The surface in question lies on a tRNA-specific adenosine deaminase from Ktedonobacterales. It is made of several loops, a stretch of helix and the end of the chain, and it mixes aromatic, aliphatic and charged side chains. The binder is a 121-residue nanobody, numbered sequentially along its chain rather than by an antibody scheme. All structures and binding changes here are computed, not measured in the lab.

Target sequence: METDRFYLELALQEAERAGQEGTYPIGALVVDPDGIILSKGRNQVYSAGDYTAHAEVDAIRNAGGRLMALSYREKCALYTTLEPCLMCTGALLLANIARVVWAANDPDYGALHTCYDGGLYPALFAPLLMTATPDPIIANCVHDLMQQWIADPKPQKARWTGMKQ

Starting nanobody: QVQLVESGGGLVQAGGSLRLSCAASGYTSSIREMGWFRQAPGKEREGVAAMYLGWGVPLYADSVKGRFTISRDKGKNTVYLQMDSLKPEDTATYYCAAAVARSMYDFDPQWGQGTQVTVSS

Folding the sequences together gives this model.
């Protein structure tokens, strides 16, 4: 709880960095069972030109082969500012993440609790601990960042011609 | 498939108000954004207002900002365009549009049939 807030605040710093870089303001961390940060990740979809460059995947990749070690497999936590989408839900399950914590739900693309509540892949979900939105202050910060991003008229994300954003 | 039905158009004097409605039906769970476009005779269709439904963020063209308000019913797939302080230049056919998601970054537009708004001087 207070520990989850600490890590979500650090993930929020990565989210702010991503927003400053002109991409979705989403950040993530991988934390080992002793509370040591193994890796940080942030969205790079528009900054790296890669539709799959999500914060959760970035954090998992930056942790690298360490997640396969006996001391870490099925023992690490993923902290992320926004509810994982379908791709990132699959990635964290296949990376043997033991616990996922997200600061805010994603009303458009959040998939983790939908897949869990729908009873999909029960063997993959069985060992996973999930903590949704444990801190309302951080959730509000994430909401503000996402609303600012959605309103920002970047050329690469424009959907409606002729409107000032 | 998604169907869009507009209503609320008509004739109004300059300075007056109108409220347009757009109701979506069909496979509405895939709609991510809804908005309004307009086309005056001899002009290209232009964006007026849009709303990103999940996050509730409104967007407006400069020409209508401060005069028009887009809103929605959260329990229904209906968006409204409140049009205040209308000018003769606002005369156009107004089209509802929905952005139907194909992926996180791509969408297919779906259009309504349009409703006429005429603002007399």
């Amino acid at each position: 709880m207070e520990t989850d807030r600490f890590y979500l605040e650090l993930a929020l710093q990565e989210a702010e960095r991503a927003g400053q870089e002109g991409t979705y303001p989403i950040g993530a961390l991988v934390v080992d069972p002793d509370g040591i940060i193994l890796s940080k990740g942030r969205n790079q979809v528009y900054s790296a030109g890669d539709y799959t460059a999500h914060a959760e995947v970035d954090a998992i990749r930056n942790a690298g082969g360490r997640l396969m070690a006996l001391s870490y497999r099925e023992k690490c936590a993923l902290y992320t500012t926004l509810e994982p989408c379908l791709m990132c839900t699959g990635a964290l399950l296949l990376a043997n993440i033991a616990r996922v914590v997200w600061a805010a739900n994603d009303p458009d693309y959040g998939a983790l609790h939908t897949c869990y509540d729908g009873g999909l892949y029960p063997a993959l979900f069985a060992p996973l601990l999930m903590t949704a939105t444990p801190d309302p202050i951080i959730a509000n910060c994430v909401h503000d960042l996402m609303q600012q991003w959605i309103a920002d008229p970047k050329p690469q994300k424009a959907r409606w011609t002729g409107m000032k954003q | 498939q998604v169907q869009l039905v507009e209503s609320g158009g008509g004739l109004v004097q300059a300075g007056g108000s109108l409220r347009l409605s757009c109701a979506a039906s069909g496979y509405t769970s895939s709609i991510r954004e809804m908005g309004w476009f307009r086309q005056a005779p001899g002009k290209e269709r232009e964006g007026v207002a849009a709303m990103y439904l999940g996050w509730g963020v409104p967007l407006y063209a400069d020409s209508v900002k401060g005069r028009f308000t887009i809103s929605r019913d959260k329990g229904k797939n209906t968006v409204y365009l409140q049009m205040d302080s209308l000018k003769p230049e606002d005369t156009a056919t107004y089209y509802c549009a929905a952005a139907v998601a194909r992926s996180m970054y791509d969408f297919d537009p779906q259009w309504g049939q349009g409703t006429q708004v005429t603002v007399s001087s």

Each variant is built on the working design, the best one so far, and compared with it. At the outset this is the starting nanobody, which has no reliably predicted position on the target, so its contacts cannot be assigned.

Y52L replaces an aromatic residue in the binder's CDR2 with a smaller aliphatic one. The Y52L form is predicted to grip the target about as tightly. Its placement remains uncertain, and Tyr52 stays.

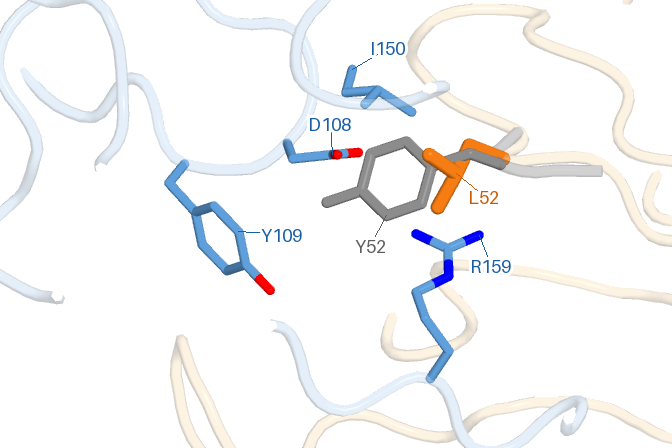
Y52L is shown near target Asp108, Tyr109, Ile150 and Arg159, with the old side chain gray, the new one orange and target residues blue. Only one of the repeated predictions is pictured each time, with dashes for its possible hydrogen bonds; only those that persist from model to model count as bonds in the text.

Y52F+W55F+S103M removes a hydroxyl and shrinks a ring system in CDR2, while lengthening a CDR3 side chain. Applied to this binder, it yields about the same predicted binding. No definite interface emerges, and the edits are set aside.

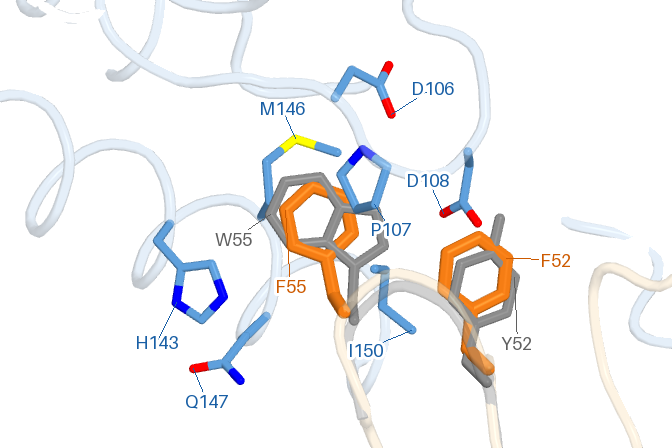
W55F and Y52F are shown near target Asp106, Pro107, Asp108, His143 and Ile150.

V57S exchanges a hydrophobic CDR2 side chain for a small polar one. In the model, it appears to impair binding. Lost hydrophobic surface could be responsible, but there are no trustworthy contacts to confirm this. Val57 stays.

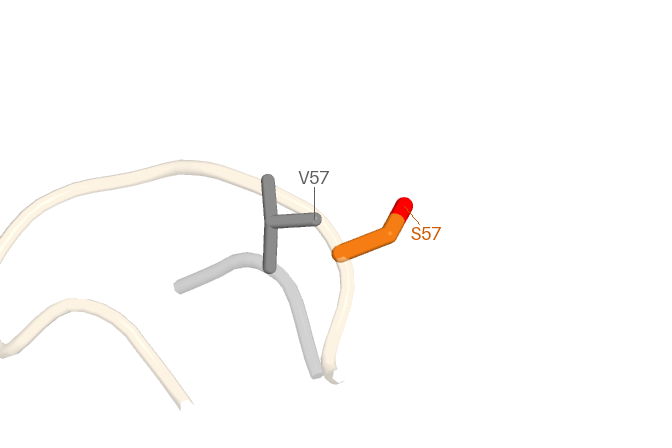
V57S is shown with the old binder laid onto the new pose and no target residue close enough to draw.

G54Y+S103V+M104Y puts a ring on a CDR2 glycine and changes two neighbors in CDR3. Predicted binding under these edits is impaired. With the nanobody still unplaced, the loss cannot be traced to any one of them, and none is kept.

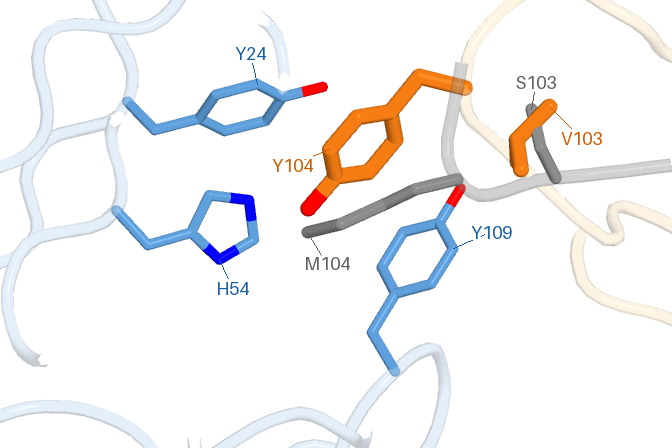
M104Y and S103V are shown near target Tyr24, His54 and Tyr109.

Y105I swaps a CDR3 tyrosine for a branched aliphatic residue. This form is expected to hold the target about as tightly as the working design. Tyr105 stays, though a tie between two poorly placed binders says little about its role.

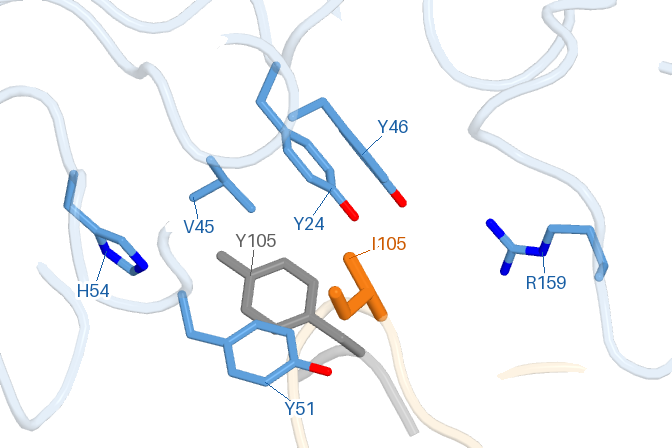
Y105I is shown near target Tyr24, Val45, Tyr46, Tyr51 and His54.

G54W+F107T adds bulk in CDR2 and removes a ring from CDR3. The pair yields a looser predicted binder and is dropped. The position on the target is still unresolved, so contacts offer no explanation.

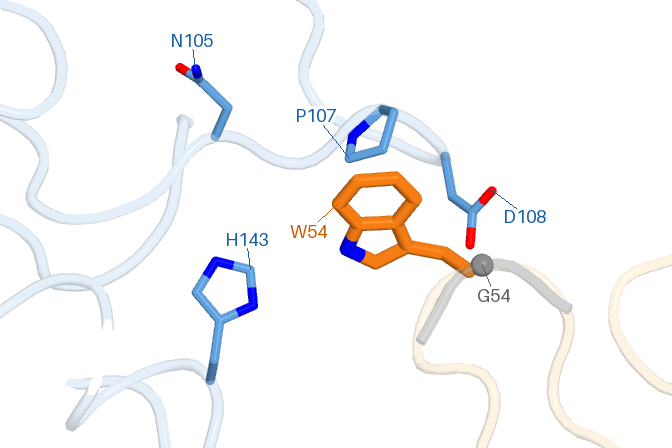
G54W is shown near target Asn105, Pro107, Asp108 and His143.

P109M replaces a rigid proline near the end of CDR3, also without known contacts, with a flexible hydrophobic residue. Modeled alone, it appears to enhance binding greatly. The nanobody now takes a definite position, with its Met109 against target Arg159 and Trp160. Methionine can mold itself to an indole ring and the aliphatic stem of an arginine, and removing proline may also free the loop to fit. P109M enters the working design, whose contacts can now be read.

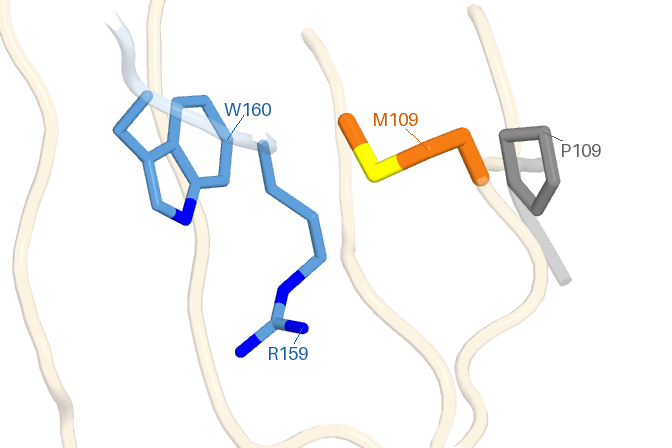
P109M is shown beside target Arg159 and Trp160.

E33T changes the CDR1 glutamate that forms a salt bridge with target Arg159 and both hydrogen-bonds to and rests against target Trp160. Computed binding under E33T is impaired. Threonine still touches Trp160 but makes neither polar interaction, presumably because it is short and uncharged. Binder Ala50 and Leu59 also lose touch with target Met163, and Leu59 with Lys164, suggesting that the glutamate helps hold the target's tail in place. Glu33 stays.

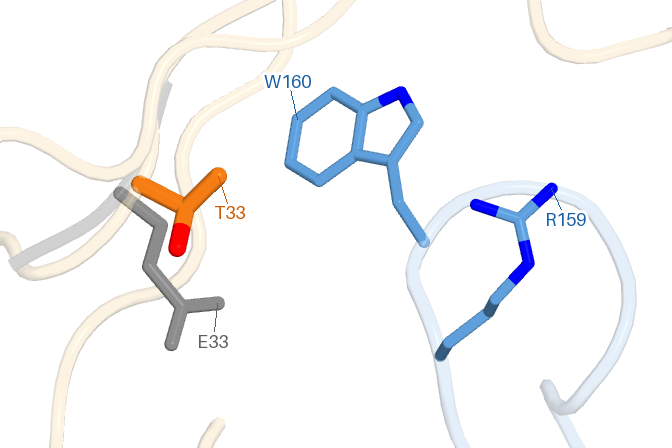
E33T is shown beside target Arg159 and Trp160.

R32G+L59I alters CDR1 and CDR2. Binder Arg32 lies against target Asp108 and Tyr109, with a salt bridge to Asp108 and a hydrogen bond to its backbone. Binder Leu59 touches target Ala151, Met163, Lys164 and Gln165. This form is predicted to grip the target far less tightly. Gly32 makes no lasting contact, and Ile59 trades Gln165 for Trp160. Binder Tyr52 and Trp55 gain hydrogen bonds, but the salt bridge from binder Asp62 to target Lys164 disappears, as does the contact from binder Met104 to target Cys85. Losing the arginine is a likely cause, although the pair does not isolate it. Both edits are discarded.

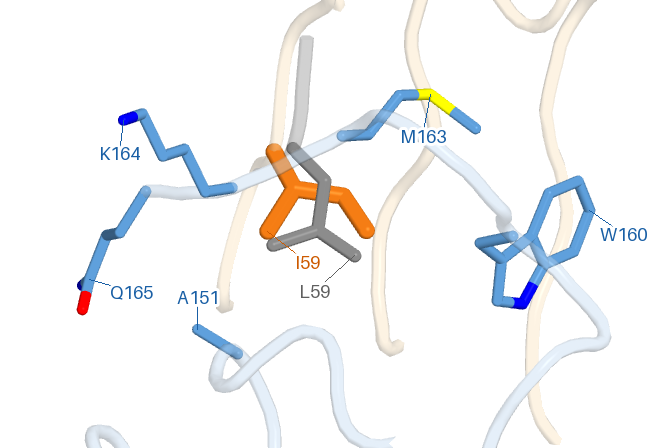
L59I is shown among target Ala151, Trp160, Met163, Lys164 and Gln165.

G54T+A99N+Y105Q touches CDR2 and CDR3. Binder Gly54 grazes target Pro107 and Asp108, and binder Ala99 grazes target Arg159 and Trp160. Binder Tyr105 nestles among target Tyr24, Val45 and Tyr51, hydrogen-bonding to His54 and the Tyr51 backbone. The combination yields a far looser predicted binder, with no dependable placement. Glutamine may fill the tyrosine's niche poorly, or the two enlarged residues may crowd the interface. None is kept.

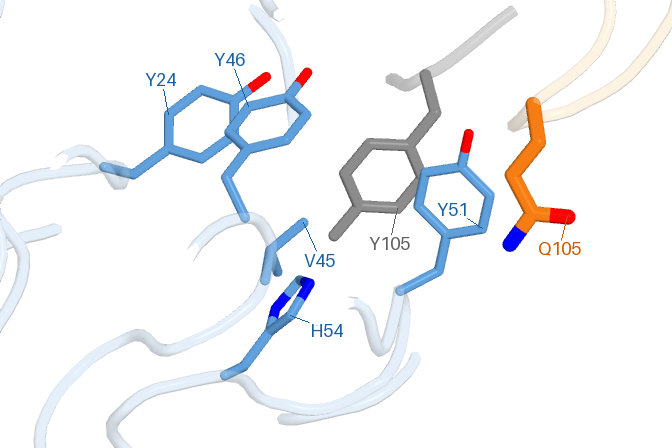
Y105Q is shown among target Tyr24, Val45, Tyr46, Tyr51 and His54.

V57I lengthens the CDR2 valine that rests on Gln147 and Ile150 in the target's helix. In the model, it appears to leave binding essentially unaffected. Isoleucine additionally reaches target His143 and Gln165. However, binder Trp55 shifts its backbone hydrogen bond from target Gln147 to His143 and leaves Asp106, while binder Met104 leaves target Cys85. The gains and losses seem to cancel, and Val57 stays.

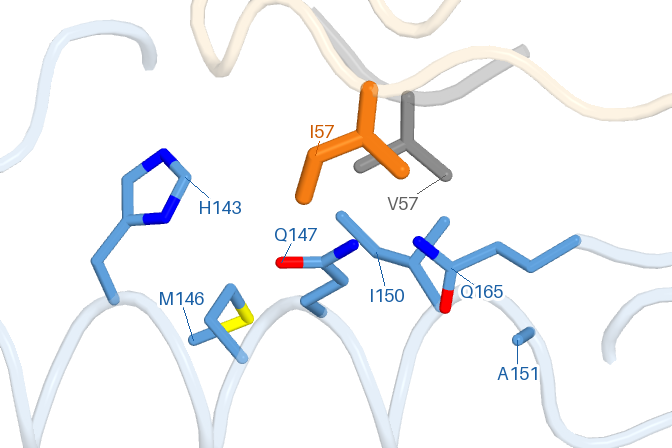
V57I is shown near target His143, Gln147, Ile150 and Gln165.

A50F+L59W+M104I enlarges two CDR2 residues and adds a branch in CDR3. Binder Ala50 touches target Trp160 and Met163, binder Leu59 lies along Ala151 and the target's tail, and binder Met104 meets target His54, Cys85 and Tyr109. Predicted binding under these edits is severely impaired. Phe50 now meets target Lys157 and Trp160, Trp59 meets Lys157 and Thr161, and Ile104 keeps only Tyr109. Binder framework residues Tyr60, Asp62 and Lys65 lose their polar links to target Lys164 and Gln165. The large rings probably displace the tail, though the change at 104 may contribute too. The working design stands.

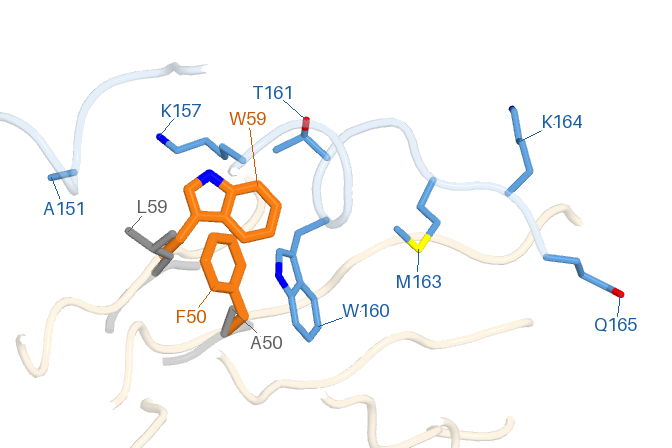
L59W and A50F are shown near target Lys157, Trp160, Thr161, Met163 and Lys164.

P58S+S103T+F107Y changes one CDR2 and two CDR3 residues. Binder Pro58 brushes target Lys164 and Gln165, binder Ser103 brushes target Tyr109, and binder Phe107 leans on target Arg159. This form is expected to grip the target more tightly. Ser58 and Thr103 remain marginal contacts, while Tyr107 stays on Arg159 and adds a hydrogen bond to target Tyr109. A hydroxyl that finds a partner without disturbing the ring is a plausible source of the gain, but it is not tested alone. All three edits join the working design.

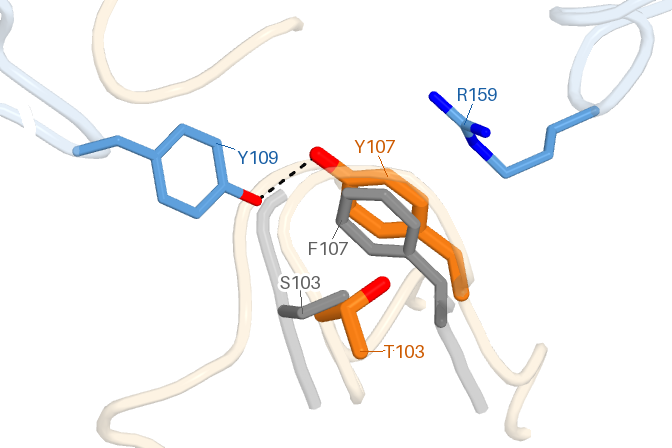
F107Y and S103T are shown beside target Tyr109 and Arg159.

Y52F+W55E changes two CDR2 aromatics. Binder Tyr52 touches target Ile150 and Trp160. Binder Trp55 is surrounded by target Leu82, Asp106, Pro107, His143, Met146 and Ile150, and its backbone hydrogen-bonds to Gln147. The pair yields a much looser predicted binder. Phe52 touches only Ile150, and Glu55 retains just Ile150 and the backbone bond. Binder Arg32 also loses target Tyr109 and its bond to the Asp108 backbone. Glutamate seems a poor match for a largely hydrophobic hollow bordered by aspartates, though Y52F may share the blame. Neither edit is kept.

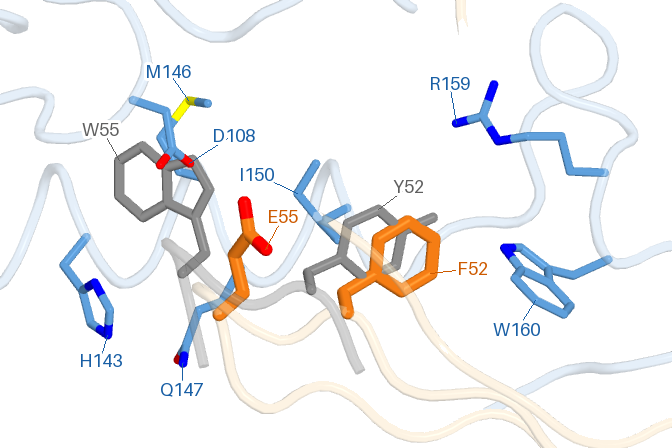
W55E and Y52F are shown near target Asp108, His143, Met146, Gln147, Ile150 and Trp160.

Y52R+G56D places opposite charges in CDR2. Binder Tyr52 sits against target Ile150 and Trp160, while binder Gly56 has no consistent partner. As modeled, the pair appears to enhance binding. Arg52 gives up Trp160, keeps Ile150 and forms a salt bridge with target Asp108, while Asp56 only skims target Gln147. The new bridge probably outweighs the repulsion from nearby target Arg159, although Asp56 may also help. Both edits are carried forward.

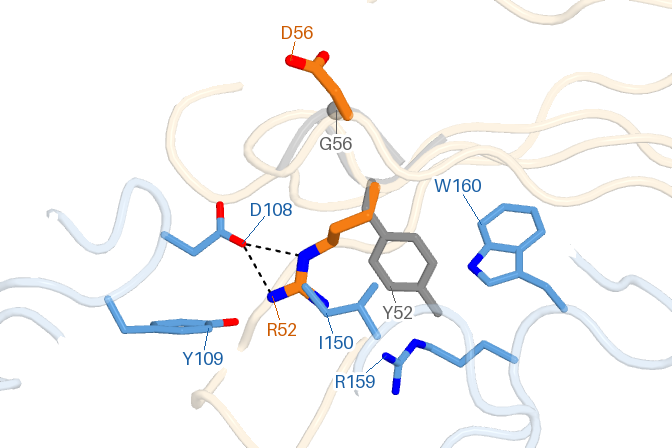
Y52R and G56D are shown near target Asp108, Tyr109, Ile150, Arg159 and Trp160.

G35W+G54F+Y105W enlarges a residue in each CDR. Binder Gly35 lightly contacts target Trp160, binder Gly54 skims target Pro107 and Asp108, and binder Tyr105 occupies its niche by target Tyr24, Val45, Tyr51 and His54. Computed binding under these edits is sharply impaired, and the nanobody loses its defined position. Crowding is a reasonable guess, but no single edit can be blamed, and none is kept.

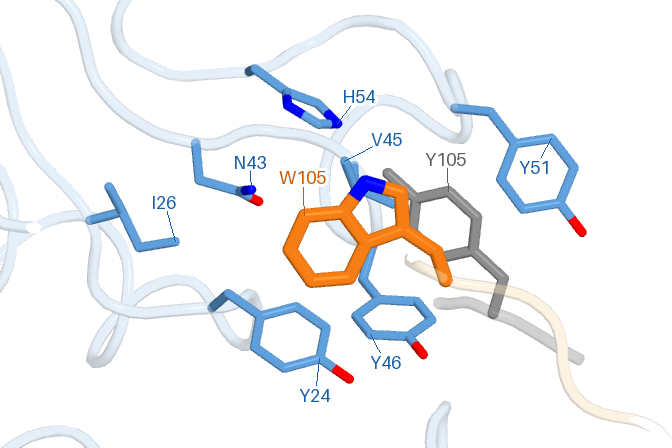
Y105W is shown among target Tyr24, Val45, Tyr46, Tyr51 and His54.

The best design overall carries Y52R+G56D+P58S+S103T+F107Y+P109M. It is predicted to bind far better than the starting nanobody, through a confidently modeled interface.

Final nanobody: QVQLVESGGGLVQAGGSLRLSCAASGYTSSIREMGWFRQAPGKEREGVAAMRLGWDVSLYADSVKGRFTISRDKGKNTVYLQMDSLKPEDTATYYCAAAVARTMYDYDMQWGQGTQVTVSS

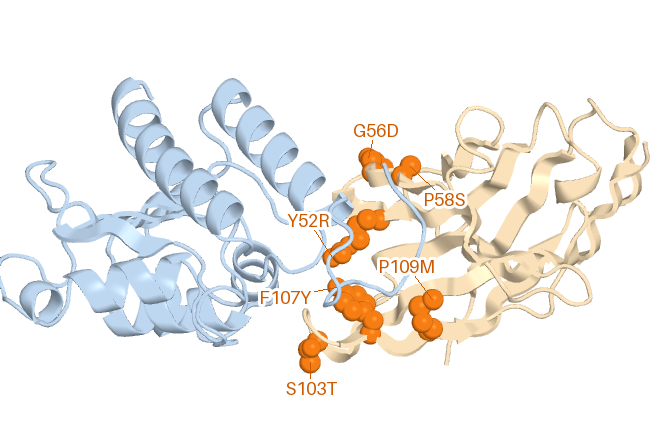
The whole final complex is shown with the target pale blue, the binder pale orange and the side chains that differ from the start as orange spheres.

The predictions favor a binder that surrounds target Arg159 and Trp160. The clearest evidence is for a flexible hydrophobic methionine at binder position 109 and a glutamate at 33, with binder Phe37, Ala50 and Ala97 also lining Trp160. Support elsewhere comes mainly from combined edits and modeled contacts. Target Asp108 appears to want positive charge, supplied by binder Arg32 and Arg52. The hollow beside target Met146 and Ile150 suits tryptophan at binder position 55, with valine or isoleucine nearby at 57. In CDR3, the models favor Met104 and tyrosines at 105 and 107, whose rings provide packing while their hydroxyls can hydrogen-bond. The target's tail pairs with binder Leu59 and the framework residues Tyr60, Asp62 and Lys65.

The predictions argue against stripping charge from binder positions 32 and 33, putting an acid at 55, or placing large rings at 50 and 59, where the tail needs room. Binder glycines 35 and 54 also seem best left small: every variant that enlarges either is predicted to bind less well, though always in the company of other edits.